# Mutating a nanobody against a response regulator

The target is a response regulator, possibly a single domain of it: MKSYKYIDVLIAEDDYLVSKMIRGKLEQTGFTIVGEAADGRQAVDMTLLMQPDVVLMDIEMPTMGGLEAAEEIQRNAPTPVVILTAYDTPELIVKASEVGVGAYLRKPPHARDLESAITVALARFGDLMEMARLNEALQQSNAELQTALNQIQTLKGLLPICAQCKKIRDDKGYWHEVEVYIREHSDADFSHGLCPHCLRALYPDFYSGTG

The starting binder is a 126-residue nanobody: EVQLVESGGGLVQPGGSLRLSCAASGFTISSYKMSWVRQAPGKGLEWIGRITTRGYKRYNPSLKSLVTISRDNSKNTLYLQMNSLRAEDTATYYCAREFPYGRGRPERLDDFMDYWGQGTTVTVSS

The predicted pose of the binder on its target:
């Protein structure tokens, strides 16, 4: 028989006898019940405190209903929620989907249905959270790539250059020698030599053949 | 990188006590649910208990009277105190970081753990 002793289940059900019936079926299957909440507010508070792996939530409870509680749980302490309902109207299905609950079951549930709903809800919630984590990591990587590309592209456009002294103006308005600007805004560096024209100008006796 | 390193295992007499440590690096230990798990020779994994990010502790009912889990956030270290040890408690003891939401279709204990230590061996023998 499978053992789910490491899986903590919180039951939120205002009817004592129904709650005990559900507890019995879950324990028969091997799950551990860490608490029983009698209303949605208790369910939220106990979820924050105990951090169960899954919450079984009756829809119709006094003070705060199950869908309101599920929504607050997803906002403040994301946890898989399985909804228990006496009926599954189209309006309920739409609202449950909008809240993002993991599954719902009709009351009274069989033990096998509880096992299936809980394990599927855990798997789907885990997949969604992993997708969110991966998407955030991808967004971070894209931001880093865009920054690197912008640094490379710093030199592709028109560079504002002084017509007289040939210094380049940066985006803060300061003027820099060409060598300094290029070195600071690219991976390029410089080696120095003289072109043939400047060689002839500086050493005319050598290149004039007079020598 | 995430690492978990267990220590404190060894040979102990029946009825004795032992405290295991699990030093965590690469993450803040209080930001995750953490578990202790053991594996006796030739047996499967047996969950011992967990501590939540808020400090709530839950134990395998069959072991609850024998073990206490604690955490020292300033040392980023998880502890397992074991008392009144018996020969059947001979096992390799692992700490594990729980994957907060489960993974895949969770059918086995290790589907809930994303990082494991290498384990520390406890032998209970006369």
């Amino acid at each position: 028989m499978k053992s789910y002793k490491y899986i903590d289940v919180l039951i939120a059900e205002d009817d004592y006898l129904v709650s005990k019936m559900i507890r019995g079926k879950l324990e028969q299957t091997g799950f551990t019940i860490v608490g029983e909440a009698a209303d949605g507010r208790q369910a939220v508070d106990m979820t924050l405190l105990m951090q169960p792996d899954v919450v079984l939530m009756d829809i119709e409870m006094p003070t705060m209903g199950g869908l309101e509680a599920a929504e607050e749980i997803q906002r403040n302490a994301p946890t898989p929620v399985v909804i228990l309902t006496a009926y599954d109207t189209p309006e309920l299905i739409v609202k449950a989907s909008e809240v993002g609950v993991g599954a719902y079951l009709r009351k009274p549930p069989h033990a096998r249905d509880l096992e299936s709903a809980i394990t599927v809800a855990l798997a789907r919630f885990g997949d969604l959270m992993e997708m969110a984590r991966l998407n955030e990591a991808l967004q971070q990587s894209n931001a880093e790539l865009q920054t690197a590309l912008n640094q490379i592209q710093t030199l592709k456009g028109l560079l504002p250059i002084c017509a007289q002294c040939k210094k380049i103006r940066d985006d803060k308005g300061y003027w820099h020698e060409v060598e300094v600007y290029i070195r600071e805004h690219s991976d390029a560096d410089f080696s120095h030599g003289l072109c043939p024209h400047c060689l002839r100008a500086l050493y005319p006796d050598f290149y004039s053949g007079t020598g | 990188e995430v690492q978990l390193v267990e220590s404190g295992g060894g040979l102990v007499q029946p009825g004795g006590s032992l405290r295991l440590s699990c030093a965590a690096s690469g993450f803040t230990i209080s930001s995750y649910k953490m578990s202790w798990v053991r594996q006796a020779p030739g047996k499967g994994l047996e969950w011992i208990g967990r501590i939540t990010t808020r400090g709530y502790k839950r134990y395998n009912p069959s072991l609850k009277s024998l073990v206490t889990i604690s955490r020292d956030n300033s040392k980023n270290t998880l502890y397992l105190q074991m008392n009144s040890l018996r020969a059947e408690d001979t096992a390799t003891y692992y700490c594990a970081r729980e994957f907060p939401y489960g993974r895949g279709r969770p059918e086995r204990l290790d589907d809930f753990m994303d990082y494991w230590g290498q384990g520390t061996t406890v032998t209970v023998s006369s």

Every structure and every effect on binding described here is computed, not measured. Residues are numbered sequentially along each chain, not by an antibody scheme.

The nanobody's CDR1 and CDR2 loops face a polar patch. Binder K33, R50 and R58 form salt bridges with target D8 or D53, while binder T52, T53 and R54 hydrogen-bond to target Q51. Framework W47 lies against target K5 and Y6, and CDR3 covers target Y6, I7 and the helix around L122. Each variant is compared with its parent, the best design so far.

## R58V

Q: What happens when valine replaces R58 in the binder's CDR2?

A: Predicted binding is weaker. The arginine forms a salt bridge with target D8, hydrogen-bonds to the K5 backbone and rests against T32 and V34. Valine is short and cannot supply those polar interactions, which probably explains the loss, though the variant cannot be reliably placed on the target.

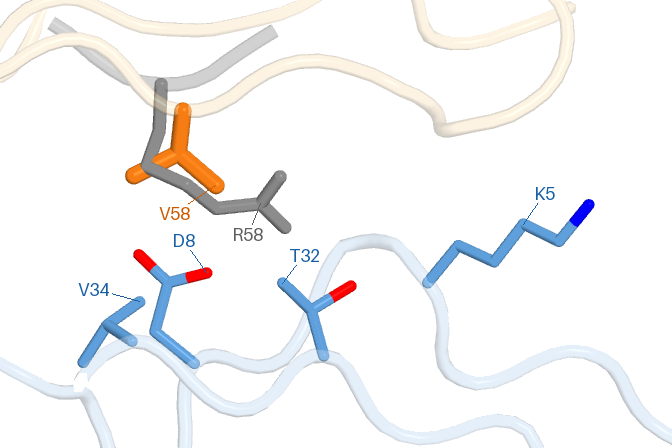
R58V beside target K5, D8, T32 and V34, with the old side chain gray, the new one orange and target residues blue. Here and below, any dashes link polar atoms that lie close in one sampled model; the text goes by what most predictions agree on, which may be fewer bonds.

## T53V + R58L

Q: How do two hydrophobic mutations in CDR2, T53V + R58L, fare?

A: They are predicted to be very harmful, and no dependable model of the complex emerges. Valine lacks the hydroxyl that binder T53 offers target Q51, and leucine has no charge to pair with target D8. Either loss could contribute.

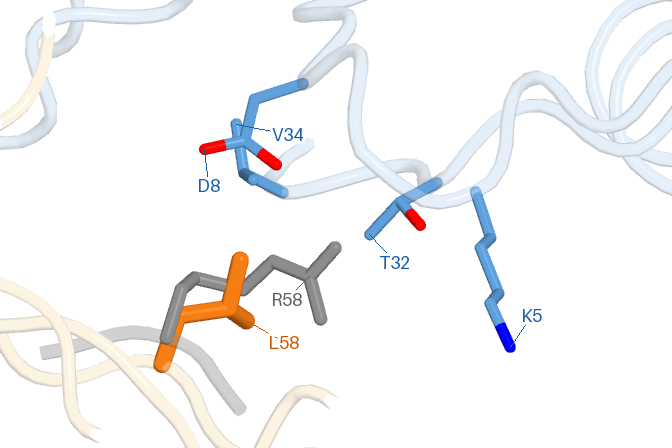
R58L beside target K5, D8, T32 and V34.

## T53D + R54Y

Q: What follows from changing adjacent CDR2 residues with T53D + R54Y?

A: Predicted binding weakens. In the parent, both positions hydrogen-bond to target Q51 through their backbones, and T53 also uses its side chain. The variant's placement is uncertain, but making this loop more negative may suit the acidic target patch poorly.

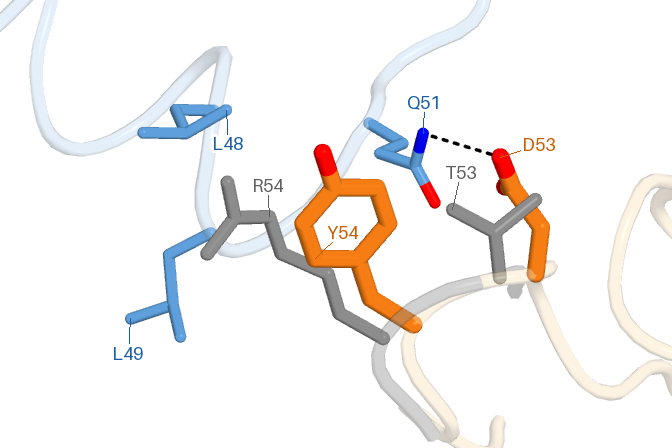
T53D + R54Y beside target L48, L49 and Q51.

## T52I + R58N

Q: How does T52I + R58N, also in CDR2, compare with the parent?

A: The pair is predicted to be harmless but no better, so the parent stays. Binder I52 gives up the hydrogen bond to target Q51 and leans on M50. Binder N58 loses arginine's salt bridge and reach, yet hydrogen-bonds to target D8. Elsewhere, binder R54 and Y56 now touch target L49, and binder N60 hydrogen-bonds to target K5. These gains may offset the losses.

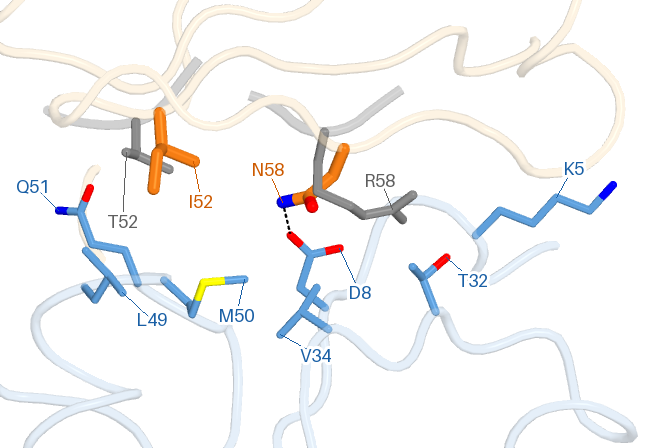
T52I + R58N with target residues including D8, M50 and Q51.

## K33S + R50A

Q: What is the effect of shortening side chains with K33S in CDR1 and R50A in CDR2?

A: Predicted binding is much weaker, with no trustworthy bound arrangement. In the parent, both residues pair with target D53, and R50 also pairs with target D8. They hydrogen-bond to the target backbone too, at Q51 and Y6 respectively. Small, neutral replacements presumably leave this network unsatisfied.

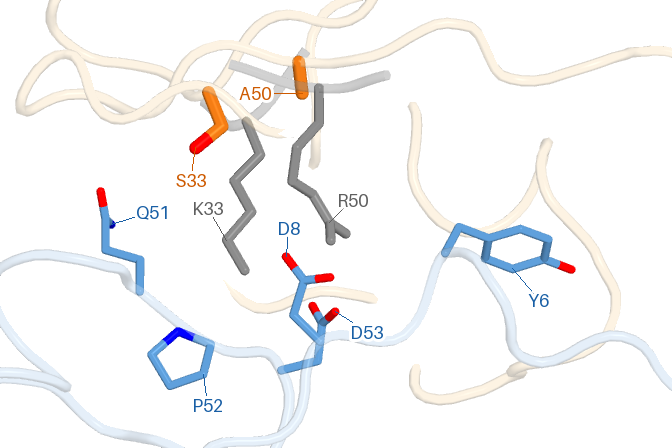
K33S + R50A beside target Y6, D8, Q51, P52 and D53.

## K33E

Q: What does a charge reversal in CDR1, K33E, do alone?

A: It is predicted to be harmful. Lysine complements target D53 and donates a hydrogen bond to the Q51 backbone, and glutamate can do neither. Repulsion from D53 is plausible, although the modelled complex is too uncertain to show it.

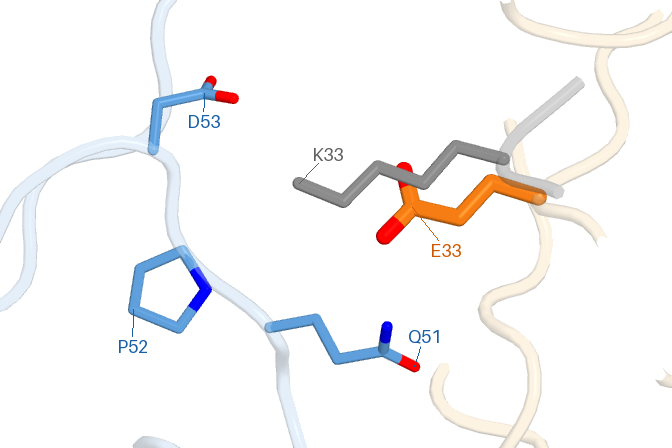
K33E beside target Q51, P52 and D53.

## G102D

Q: How does the binder respond to G102D in CDR3?

A: Predicted binding becomes much weaker, and the binder has no convincing placement. The glycine only grazes target G126, so lost contacts do not explain this. The loop may need glycine's flexibility, or there may be no room for a charged side chain.

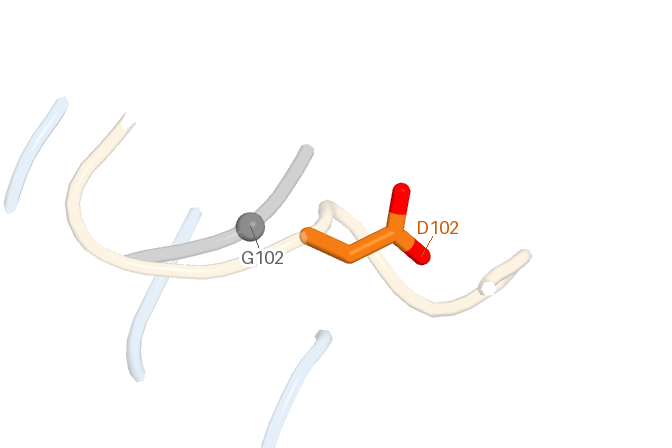
G102D, with no target residue close enough to be drawn.

## E107D

Q: Does shortening an acidic CDR3 side chain with E107D make a difference?

A: Yes, it is predicted to be helpful, and this variant becomes the parent. Glutamate brushes target Y6, whereas aspartate lightly touches target K2, Y4 and Y6. Such faint contacts do not clearly explain the gain, though the shorter side chain may let the loop settle closer.

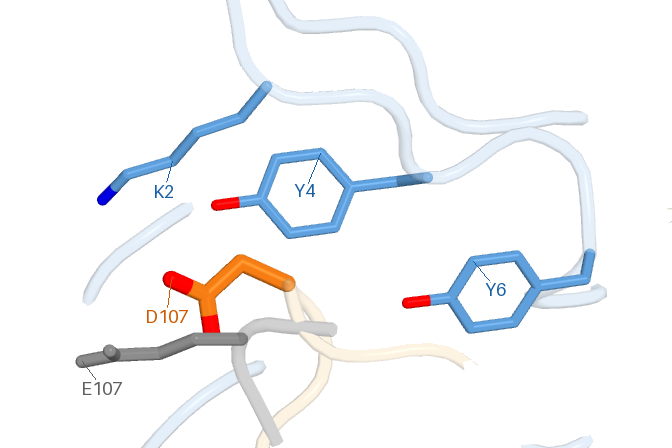
E107D beside target K2, Y4 and Y6.

## K33V + Y56R

Q: With D107 carried forward, what comes of K33V in CDR1 and Y56R in CDR2?

A: The combination is predicted to be very harmful. Valine cannot maintain the salt bridge to target D53, and arginine replaces an aromatic ring that lies against target M50. Both are plausible costs, but there is no reliable structure, and neither mutation is tested alone.

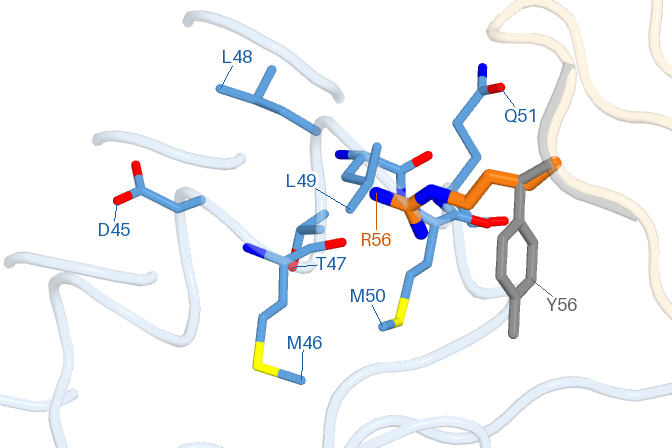
Y56R laid onto the earlier design's pose, near target residues including L49, M50 and Q51.

## P106I

Q: What if isoleucine replaces P106 in CDR3?

A: Predicted binding is about the same, and proline is retained. Both residues contact target Y4, T119 and L122 and make a backbone hydrogen bond to Y6. Isoleucine also reaches target I7 and F31, so this largely hydrophobic site seems to accept extra bulk without rewarding it.

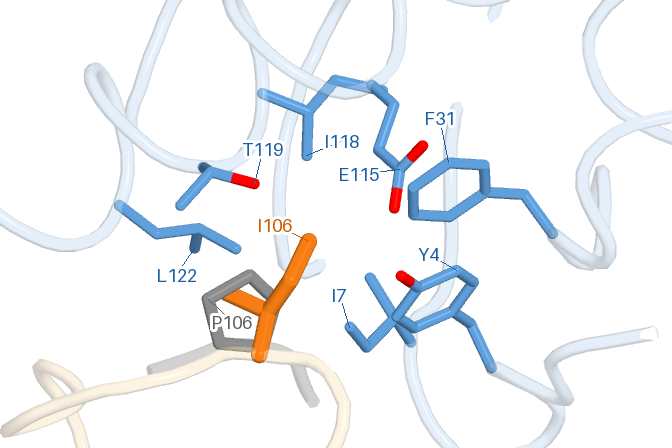
P106I among target residues including Y4, I7, F31, T119 and L122.

## R54F + R58W

Q: How do aromatic rings perform in CDR2 with R54F + R58W?

A: Predicted binding is much weaker, and how the variant would sit is unclear. Binder R54 bonds to target Q51 through its backbone, which phenylalanine could in principle preserve. Tryptophan, however, cannot reproduce binder R58's salt bridge to target D8, and may lose its hydrogen bonds to K5 and T32. This fits the R58V result, though R54F may add to the cost.

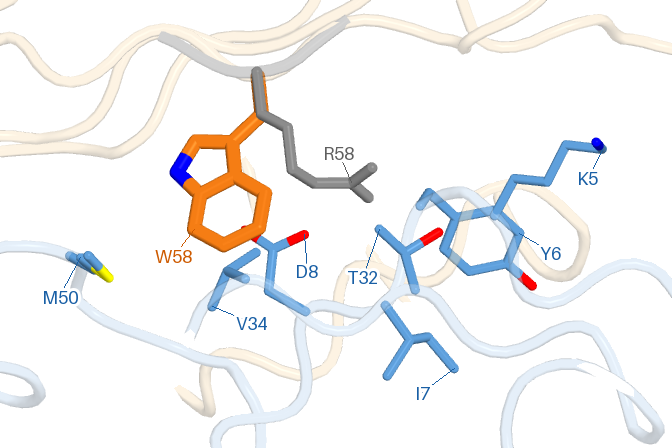
R58W laid onto the earlier design's pose, near target residues including K5, D8, T32 and V34.

## T52V

Q: What results from exchanging a hydroxyl for a methyl group with T52V in CDR2?

A: Predicted binding is stronger, so V52 joins D107 in the parent. Valine stays against target Q51 but gives up threonine's hydrogen bond to it. That bond may not repay the cost of removing water from the hydroxyl, so a nonpolar side chain of the same shape could serve better.

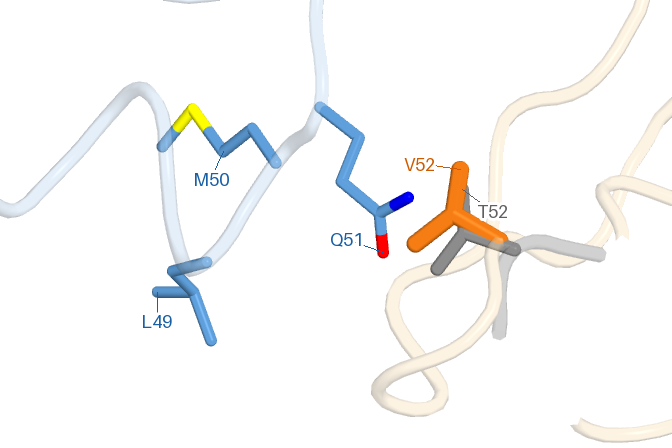
T52V beside target L49, M50 and Q51.

## V52H

Q: How does V52H behave at the same position?

A: It is predicted to be very harmful, and valine stays. Histidine still touches target Q51, but neighboring binder T53 loses its packing against that residue. The larger, more polar ring may disturb the fit of the loop.

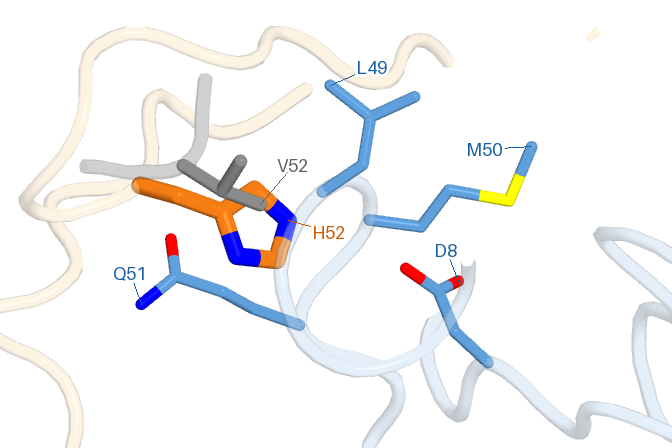
V52H beside target D8, L49, M50 and Q51.

## Y101W

Q: What does a larger ring in CDR3, Y101W, change?

A: The mutation is predicted to be harmless, with no clear gain, and is not kept. Both rings lie against F125 and M129 on the target helix, suggesting that tyrosine already covers the useful surface.

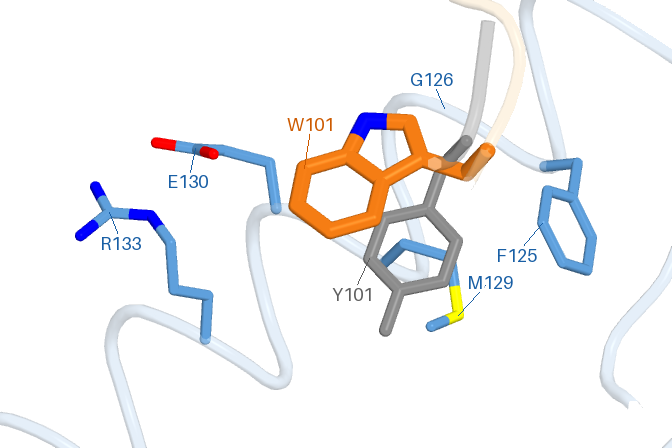
Y101W beside target F125, G126, M129, E130 and R133.

## V52N + P106D

Q: What happens with V52N in CDR2 and P106D in CDR3?

A: Predicted binding is much weaker. Binder N52 adds hydrogen bonds to the backbone of target L49 and M50, and binder D107 now touches target S3. However, binder D106 keeps none of proline's steady contacts with target Y6, T119 and L122. Binder W47, R50 and T53 also lose interactions with target K5, Y6 and Q51, respectively. A charge at the hydrophobic site may shift the whole interface, but the two mutations' effects cannot be separated.

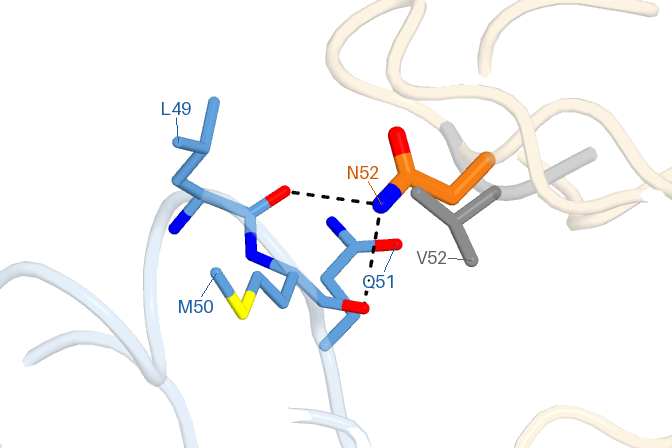
V52N beside target L49, M50 and Q51.

## K33R + G104Q

Q: How does pairing K33R in CDR1 with G104Q in CDR3 turn out?

A: The pair is predicted to be helpful, and both mutations are kept. Arginine preserves the salt bridge to target D53 and the hydrogen bond to the Q51 backbone. Where glycine only skims target A123, glutamine hydrogen-bonds to target D127. Binder D107 gains a backbone hydrogen bond to target Y6, while binder R54 loses its bond to target Q51. Either mutation, or both, could account for the gain.

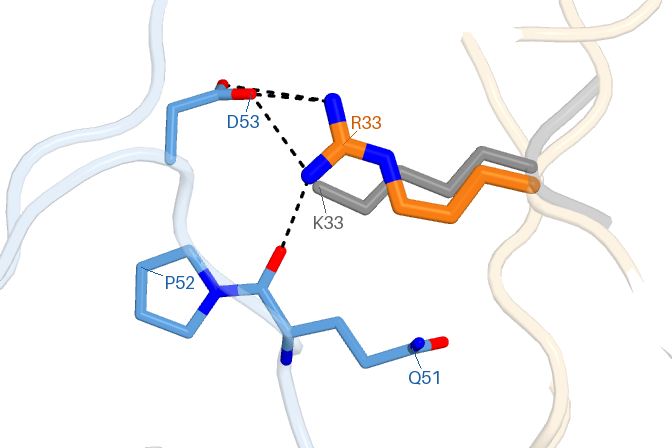
K33R beside target Q51, P52 and D53.

## K33R + T52V + G104Q + E107D

The best design overall carries these four mutations: EVQLVESGGGLVQPGGSLRLSCAASGFTISSYRMSWVRQAPGKGLEWIGRIVTRGYKRYNPSLKSLVTISRDNSKNTLYLQMNSLRAEDTATYYCAREFPYGRQRPDRLDDFMDYWGQGTTVTVSS

Its predicted binding is much stronger than that of the starting design, and its interface is modelled with confidence.

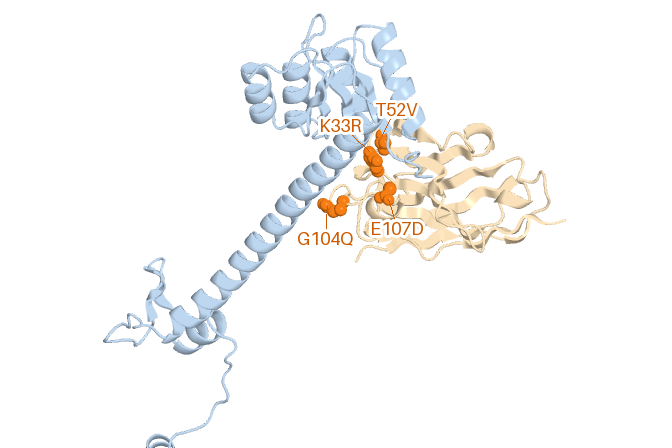
The final complex, with the target pale blue, the binder pale orange and the side chains that differ from the start as orange spheres.

## What this target wants from a binder

The predictions favor long, positive side chains at binder positions 33, 50 and 58, facing target D8 and D53 and bonding to the nearby backbone. Lysine or arginine serves at 33. Asparagine at 58, which still bonds to D8, is tolerated alongside T52I. Around target M50 and Q51, the favored design has a compact nonpolar valine at 52 and retains T53 and Y56, though those two are changed only in pairs.

In CDR3, the predictions favor an aromatic ring at 101, glycine at 102, proline or isoleucine at 106, and aspartate over glutamate at 107. Glutamine at 104, reaching target D127, is favored together with R33. Binder W47, L109 and F112 surround target Y6 in the model but are untested.

The changes to avoid are hydrophobic or acidic replacements for the positive residues facing the target's aspartates, histidine at 52, aspartate at 102, and probably aspartate at 106. An extra contact does not by itself strengthen predicted binding, and matching charge and shape appears to matter more.